The surface this antibody covered on YfeD, an uncharacterized Escherichia coli protein, ran from a helix through a short loop and onto neighboring strands. It was rich in lysine and arginine, with a glutamate set among the positive charges.

Target sequence: MKRLRNKMTTEELAECLGVAKQTVNRWIREKGWKTEKFPGVKGGRARLILVDTQVCEFIQNTPAFHNTPMLMEAEERIAEYAPGARAPAYRQIINAIDNMTDIEQEKVAQFLSREGIRNFLARLDIDESA

Starting antibody Fv: VH: QVQLQESGPGLVKPSETLSLTCTVSGFIDDDDDWHWVRQAPGKGLEWLGVIEGMTDTHYNTPFTSRLTISVDTSKNQFSLKLSSVTAADTAVYYCARLDTSYLDHWGQGTLVTVSS VL: EIVLTQSPDFQSVTPKEKVTITCRASQSSDSPVHWYQQKPDQSPKLLIKHTNELASGIPSRFSGSGSGTDFTLTINSLEAEDAATYYCQQYHDDSITFGQGTKLEIK

A model of the two together, with the target as the first chain:
């Protein structure tokens, strides 16, 4: 059962439909799907696809999805949306920050503002190499 | 609010490489696509190409052998290189941002003249 | 590749009159058409997005319509400041196509 909501990120819709995010981005460009931008994680903006009649008809008329049951949820998502809120690692990080004291959060924010994310990761010995 | 500014030499000799840089102020969204468009004097708009999501490039067919679009993410800049230029490449060059399927922000444009 | 053909190429118009500019696509698609206004020595400015939606700050005298291969930009009561060149645009196959432009001048 695939669940469609009234507003979904490109990543959420791609995951729901079993396609790459760039495929959804291509559909947005070529079909002119409507989107909204939200303030997301600090320093970024999330783009939400409005899953309206045009989008639903596209999905229904696409042969790859004819045999996949789709459930359009009646519930509206919470009006404010944070990009990456559904990613397991991102959610774990946000939850950990929420458990910090206000003073601890302020100190981390000051460090990130002064040193940047790359220096923060370097001090934790976190890098992209194996 | 995104702002775009083209920079580079205004005069290029025939057969040489035209090189321009677009500096992006403000935040770069991973879902935005960055385009180059040109306009020869007295002529219409001509799309040159795009870099999508900071990695993938697509070029208008007449330019596929001569055009390179690249990005320097550390400087919020993307660049245009057009090789083997002729007088036909004299134009105002614009960088622009795509939102969904339309160009919502344009640079001021920079005139490049190809002349001996 | 889609080719967008605008009509007319040029029109000299009297203020307060209605102006209609057409954009014809060489192939039918579900893609919307967008419209840009360009005044002399200026960058193009987004005018109409998604075929019929006004961009931010655009006066209501402008409107757009169309589908398939035939699209129209309408200026219902022309103002002197509307003297400009107008371009239609579509996105198709990872590419942008512009119409050749329509120049409006004021009589």
């Amino acid at each position: 059962m695939k669940r469609l909501r009234n507003k979904m990120t490109t990543e959420e819709l791609a995951e729901c439909l079993g396609v790459a995010k760039q495929t959804v981005n291509r559909w947005i460009r070529e079909k002119g799907w409507k989107t909204e931008k939200f303030p997301g994680v600090k320093g970024g903006r999330a783009r939400l696809i409005l899953v309206d009649t045009q989008v639903c008809e596209f999905i229904q008329n696409t042969p790859a999805f004819h045999n996949t049951p789709m459930l359009m949820e009646a519930e509206e998502r919470i009006a404010e949306y944070a990009p990456g809120a559904r990613a397991p690692a991102y959610r774990q990080i946000i939850n950990a920050i929420d458990n910090m004291t206000d003073i601890e959060q302020e100190k981390v924010a000051q460090f990130l503002s002064r040193e940047g994310i790359r220096n923060f990761l370097a001090r934790l010995d976190i890098d992209e190499s194996a | 609010q995104v702002q775009l500014q083209e920079s580079g030499p205004g005069l290029v000799k025939p057969s040489e490489t035209l090189s321009l840089t677009c500096t992006v102020s403000g935040f770069i969204d991973d879902d935005d696509d960055w385009h180059w468009v040109r306009q020869a004097p007295g002529k219409g708009l001509e799309w040159l190409g795009v870099i999508e999501g900071m990695t993938d490039t697509h070029y208008n067919t007449p330019f596929t052998s001569r055009l390179t679009i690249s990005v320097d993410t550390s400087k919020n800049q993307f660049s245009l290189k057009l090789s083997s230029v002729t007088a036909a490449d004299t134009a105002v060059y614009y960088c622009a941002r795509l939102d969904t399927s339309y160009l919502d922000h344009w640079g001021q444009g920079t005139l490049v003249t190809v002349s001996s | 590749e889609i080719v967008l053909t605008q009509s007319p190429d040029f029109q000299s118009v009297t203020p307060k009159e209605k102006v209609t500019i057409t954009c014809r696509a060489s192939q039918s698609s579900d893609s919307p058409v967008h419209w840009y206004q360009q005044k002399p020595d200026q960058s193009p400015k987004l005018l109409i997005k998604h075929t019929n939606e006004l961009a931010s700050g655009i006066p209501s005298r402008f409107s757009g319509s169309g589908s398939g291969t035939d699209f129209t930009l309408t200026i219902n009561s022309l103002e002197a400041e509307d003297a400009a060149t107008y371009y239609c645009q579509q996105y198709h196959d990872d590419s942008i196509t512009f119409g050749q432009g329509t120049k409006l001048e004021i009589k």

Everything said here about structure and binding came from computational prediction, and none of it was measured. Residues are numbered sequentially along each chain, without an antibody numbering scheme. Binder residues carry a VH or VL label, and unlabeled residues belong to the target.

In the starting model, acidic side chains met the basic surface. VH D31 formed a salt bridge with K21, VH D32 with K37, VH D99 with R47, VL D30 with K31 and VL E53 with K34. The helical residue R29 paired with VH D33 and VH E52, while VH L98, VH S101 and VL Y91 lay against it. Each step edited the parent, meaning the best design so far, and was judged against it.

The first step, VL D94K in CDR-L3, was expected to hurt binding. The aspartate had made a backbone hydrogen bond to E30 while holding its negative charge near that glutamate. Lysine looked like a natural partner, but the variant could not be placed reliably on the target, so the contacts offered no explanation. The edit was dropped.

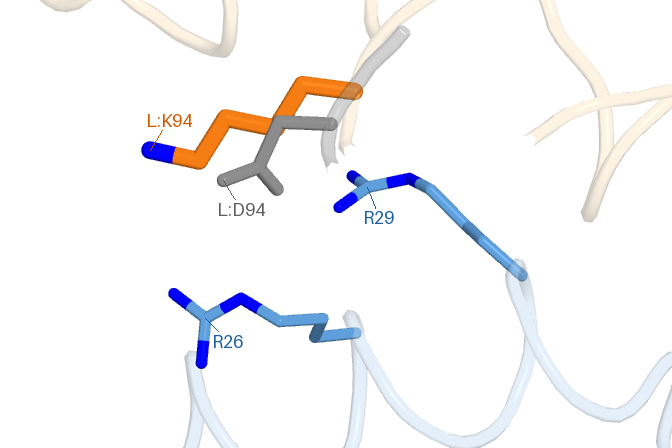
VL D94K is shown with target R26 and R29, with the old side chain in gray, the new one in orange and target residues in blue. These views use one predicted model apiece and draw its polar contacts as dashes; the text goes by what most predictions agree on, which may be fewer bonds.

Next came VL Y91Q in the same loop, which was also expected to hurt. The tyrosine had rested against R29, and aromatic rings suit the long, flat-ended side chain of arginine. Losing that surface may have been the cost, though no dependable model of the new complex emerged. The tyrosine stayed.

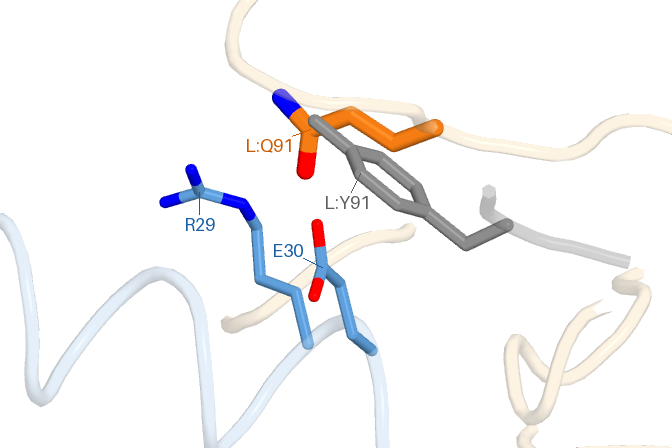
VL Y91Q is shown with target R29 and E30.

Combining VH D99Y in CDR-H3 with VL D93Y in CDR-L3 was expected to hurt, and neither edit was kept. VH D99 had supplied the salt bridge to R47, while VL D93 had made a backbone hydrogen bond to E30 despite their like charges. Tyrosine could not replace a salt bridge, but with simultaneous edits and an uncertain structure, neither could be blamed alone.

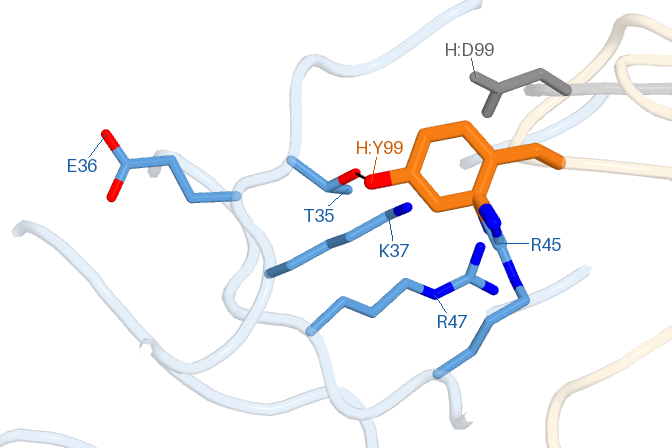
VH D99Y is shown with target T35, E36, K37, R45 and R47.

VH E52Y, in CDR-H2, was expected to make little difference. It removed a salt bridge to R29, which suggested that the negative charge here was dispensable. The model was too uncertain to show what the ring did instead, and the parent remained as it was.

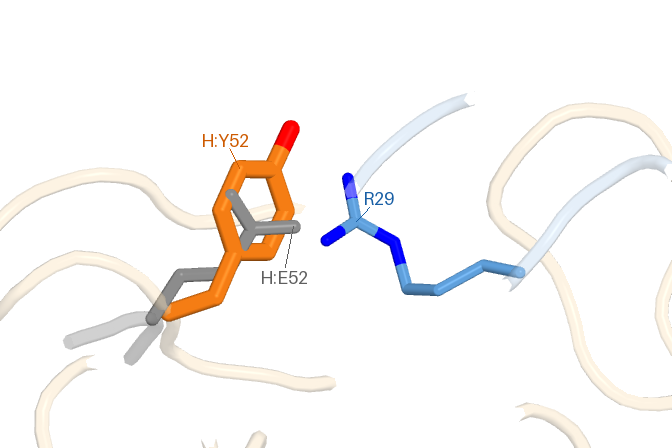
VH E52Y is shown with target R29.

With VL D93K, predicted binding again stayed about level. The aspartate had sat close to E30, so reversing its charge might have eased a repulsion. No trustworthy placement was available to check that idea, and the edit was set aside.

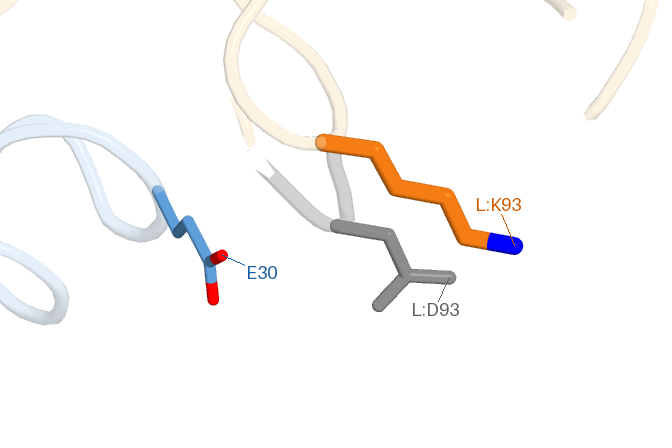
VL D93K is shown with target E30.

The next step paired VH E52W with VL D93K and was expected to help slightly. VH W52 lay against R29 in place of the old salt bridge. VL K93 kept the backbone hydrogen bond to E30 without the like-charge pairing, and VL Y91 gained contact with E30. Since the lysine alone had been neutral, the tryptophan probably contributed, although it may have needed the lysine to do so. Both edits entered the new parent.

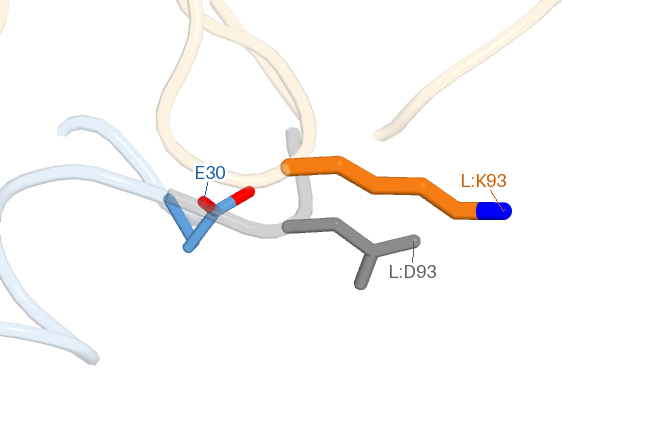
VL D93K, one edit of the pair, is shown with target E30.

VL H92K, in CDR-L3, was expected neither to help nor to hurt. The histidine had only grazed E30, whereas the lysine formed a salt bridge with it. The antibody also shifted, gaining a salt bridge from VH D30 to K21 but losing the contact of VH T100 with T35 and the hydrogen bond from VL H50 to the G32 backbone. Gains and losses may have canceled, and the histidine was retained.

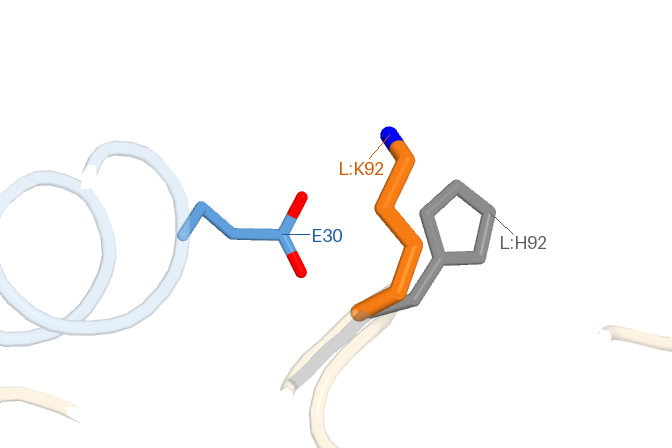
VL H92K is shown with target E30, with the old binder overlaid on the new pose.

For VL Y91N, the prediction was essentially unchanged. In this parent, the tyrosine hydrogen-bonded to R29 and pressed against both R29 and E30. Asparagine still touched R29 and bonded to its backbone, so a ring was apparently not essential. Its shorter reach may have suited that backbone better than glutamine's, although those edits were made on different parents. It was not carried forward.

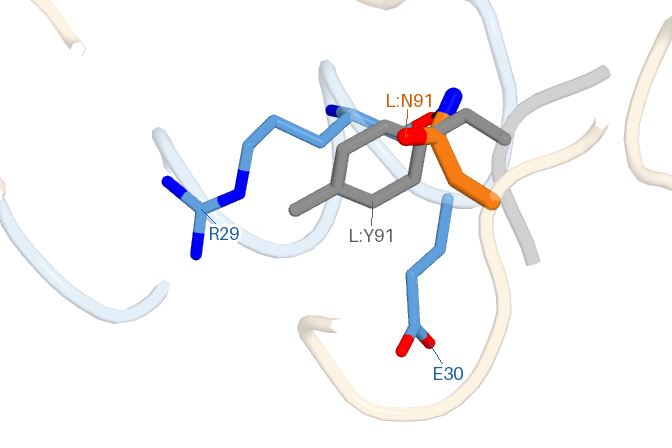
VL Y91N is shown with target R29 and E30.

In CDR-L1, VL D30Y was expected to have no real effect. The aspartate had lain against K31 and formed a salt bridge with it, while the tyrosine hardly reached that lysine. New contacts from VH F27 and VH D29 to the target loop around G43 perhaps compensated. The parent kept its aspartate.

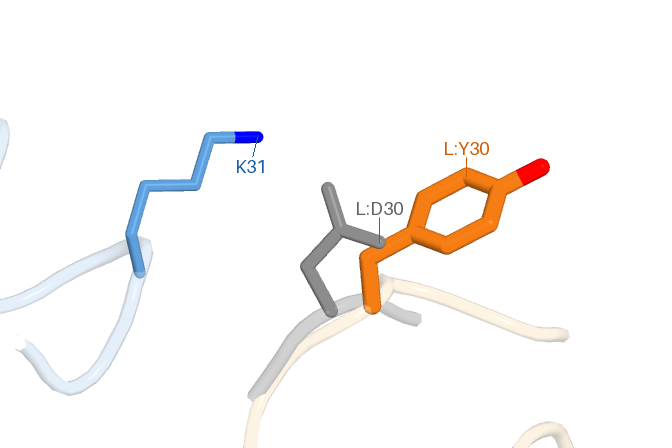
VL D30Y is shown with target K31.

VH T100S, in CDR-H3, was expected to help a great deal. Threonine had sat against I28 and T35, whereas serine made a hydrogen bond to the backbone of W33. The two side chains differ by just a methyl group, and removing it plausibly let the hydroxyl settle against the target's main chain. This design became the parent.

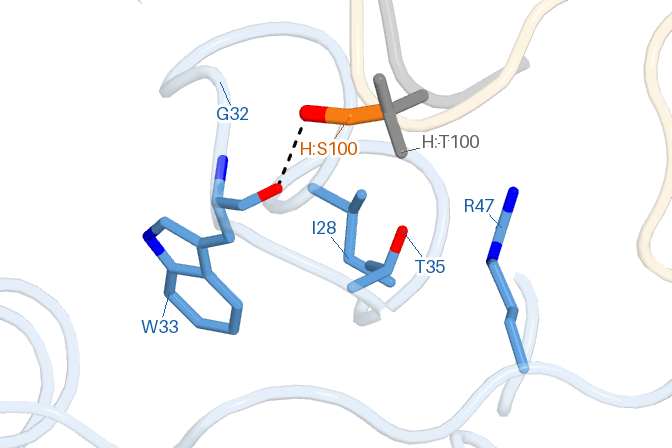
VH T100S is shown with target I28, G32, W33, T35 and R47.

One position along, VH S101Y was expected to hurt badly and was discarded. The serine had fitted against R29, and the tyrosine variant had no reliable docked arrangement. A likely reading was that a large ring did not fit so close to the target helix.

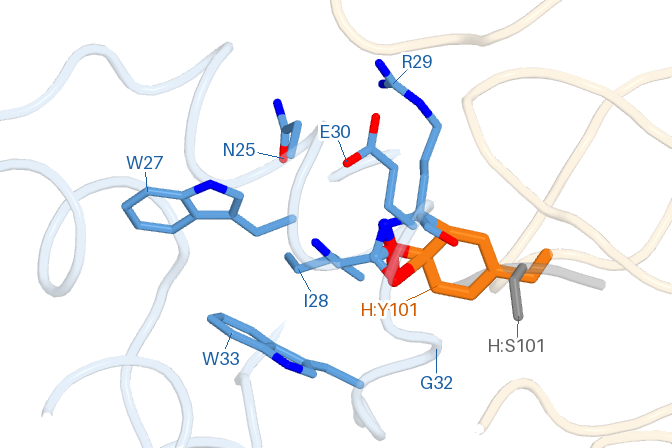
VH S101Y is shown with target N25, W27, I28, R29, E30, G32 and W33.

VH D99N left expected binding about where it was. By now the aspartate was hydrogen-bonded to T35 and no longer paired with R47. Asparagine preserved that bond, which needed no charge. Elsewhere, VH D31 gained a hydrogen bond to N25 and VL E53 lost its salt bridge to K34. The edit was not adopted.

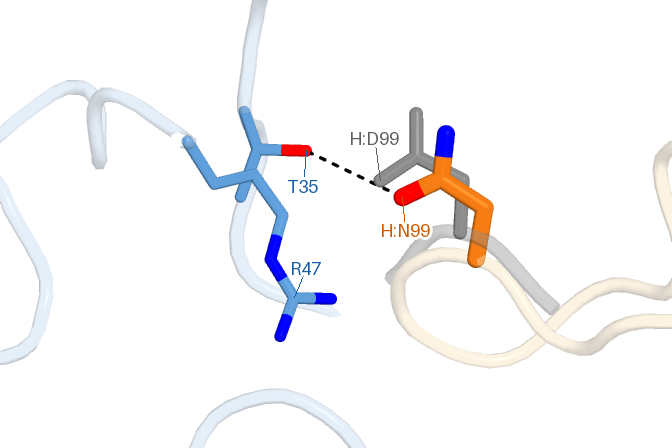
VH D99N is shown with target T35 and R47.

At the same position, VH D99E was expected to help a little. Glutamate held the hydrogen bond to T35 and added a salt bridge to R47, probably because its extra methylene let it reach both. The bond from VH D31 to N25 appeared too, but it had also accompanied the neutral asparagine edit, making the salt bridge the likelier explanation. The glutamate joined the parent.

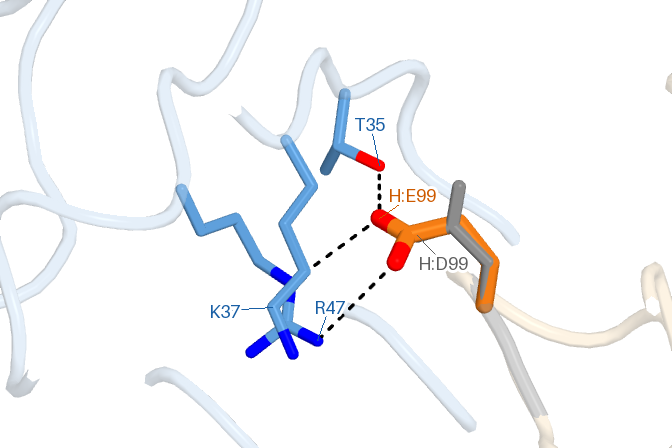
VH D99E is shown with target T35, K37 and R47, with the old binder overlaid on the new pose.

Together, VH W52D and VH S101W were expected to hurt severely, and both were rejected. Each of the old side chains had leaned on R29, and the new complex could not be modelled with confidence. Bulk at VH position 101 echoed the earlier tyrosine result, but the loss of VH W52 could also have mattered.

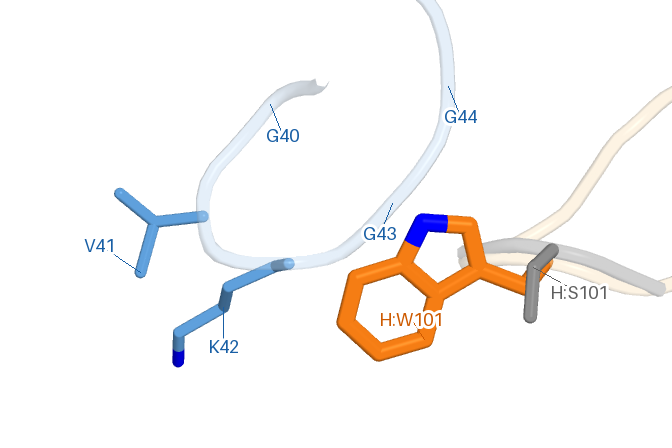
VH S101W is shown with target G40, V41, K42, G43 and G44, with the old binder overlaid on the new pose.

The best design overall carried VH E52W, VH D99E, VH T100S and VL D93K. It was predicted to bind far better than the starting antibody, with moderate confidence in the modelled interface.

Final sequence: VH: QVQLQESGPGLVKPSETLSLTCTVSGFIDDDDDWHWVRQAPGKGLEWLGVIWGMTDTHYNTPFTSRLTISVDTSKNQFSLKLSSVTAADTAVYYCARLESSYLDHWGQGTLVTVSS VL: EIVLTQSPDFQSVTPKEKVTITCRASQSSDSPVHWYQQKPDQSPKLLIKHTNELASGIPSRFSGSGSGTDFTLTINSLEAEDAATYYCQQYHKDSITFGQGTKLEIK

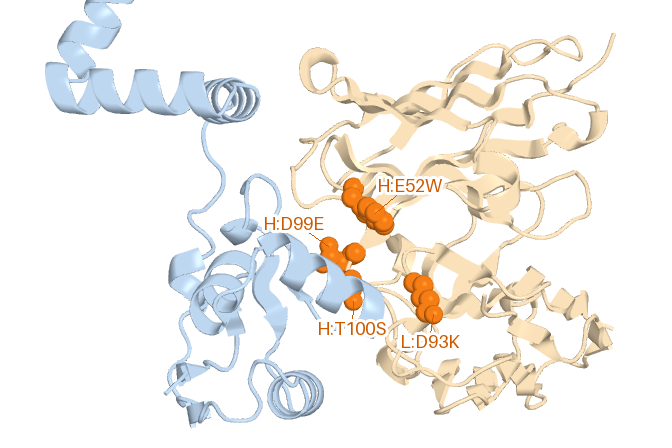
The whole final complex is shown with the target in pale blue, the binder in pale orange and the side chains that differ from the start as orange spheres.

For this target, the predictions favored a binder that enclosed R29 and met the surrounding positive charges with acids. Around R29, that meant a salt bridge from VH D33 and close contact from VH W52, VH L98, VH S101 and VL Y91, where asparagine was also tolerated. Farther out, VH D30 and VH D31 paired with K21, VL E53 with K34, and the more replaceable VL D30 with K31. The clearest preferences lay in CDR-H3: a small hydroxyl side chain at VH 100 to reach the W33 backbone, a small residue at VH 101 and, more modestly, an acid at VH 99 long enough to engage both T35 and R47.

The predictions argued against large aromatics at VH 101, glutamine at VL 91 and lysine at VL 94. They also gave little reward for simply placing positive charge near E30, since lysine at VL 92 was neutral and lysine at VL 93 was favored only alongside VH W52.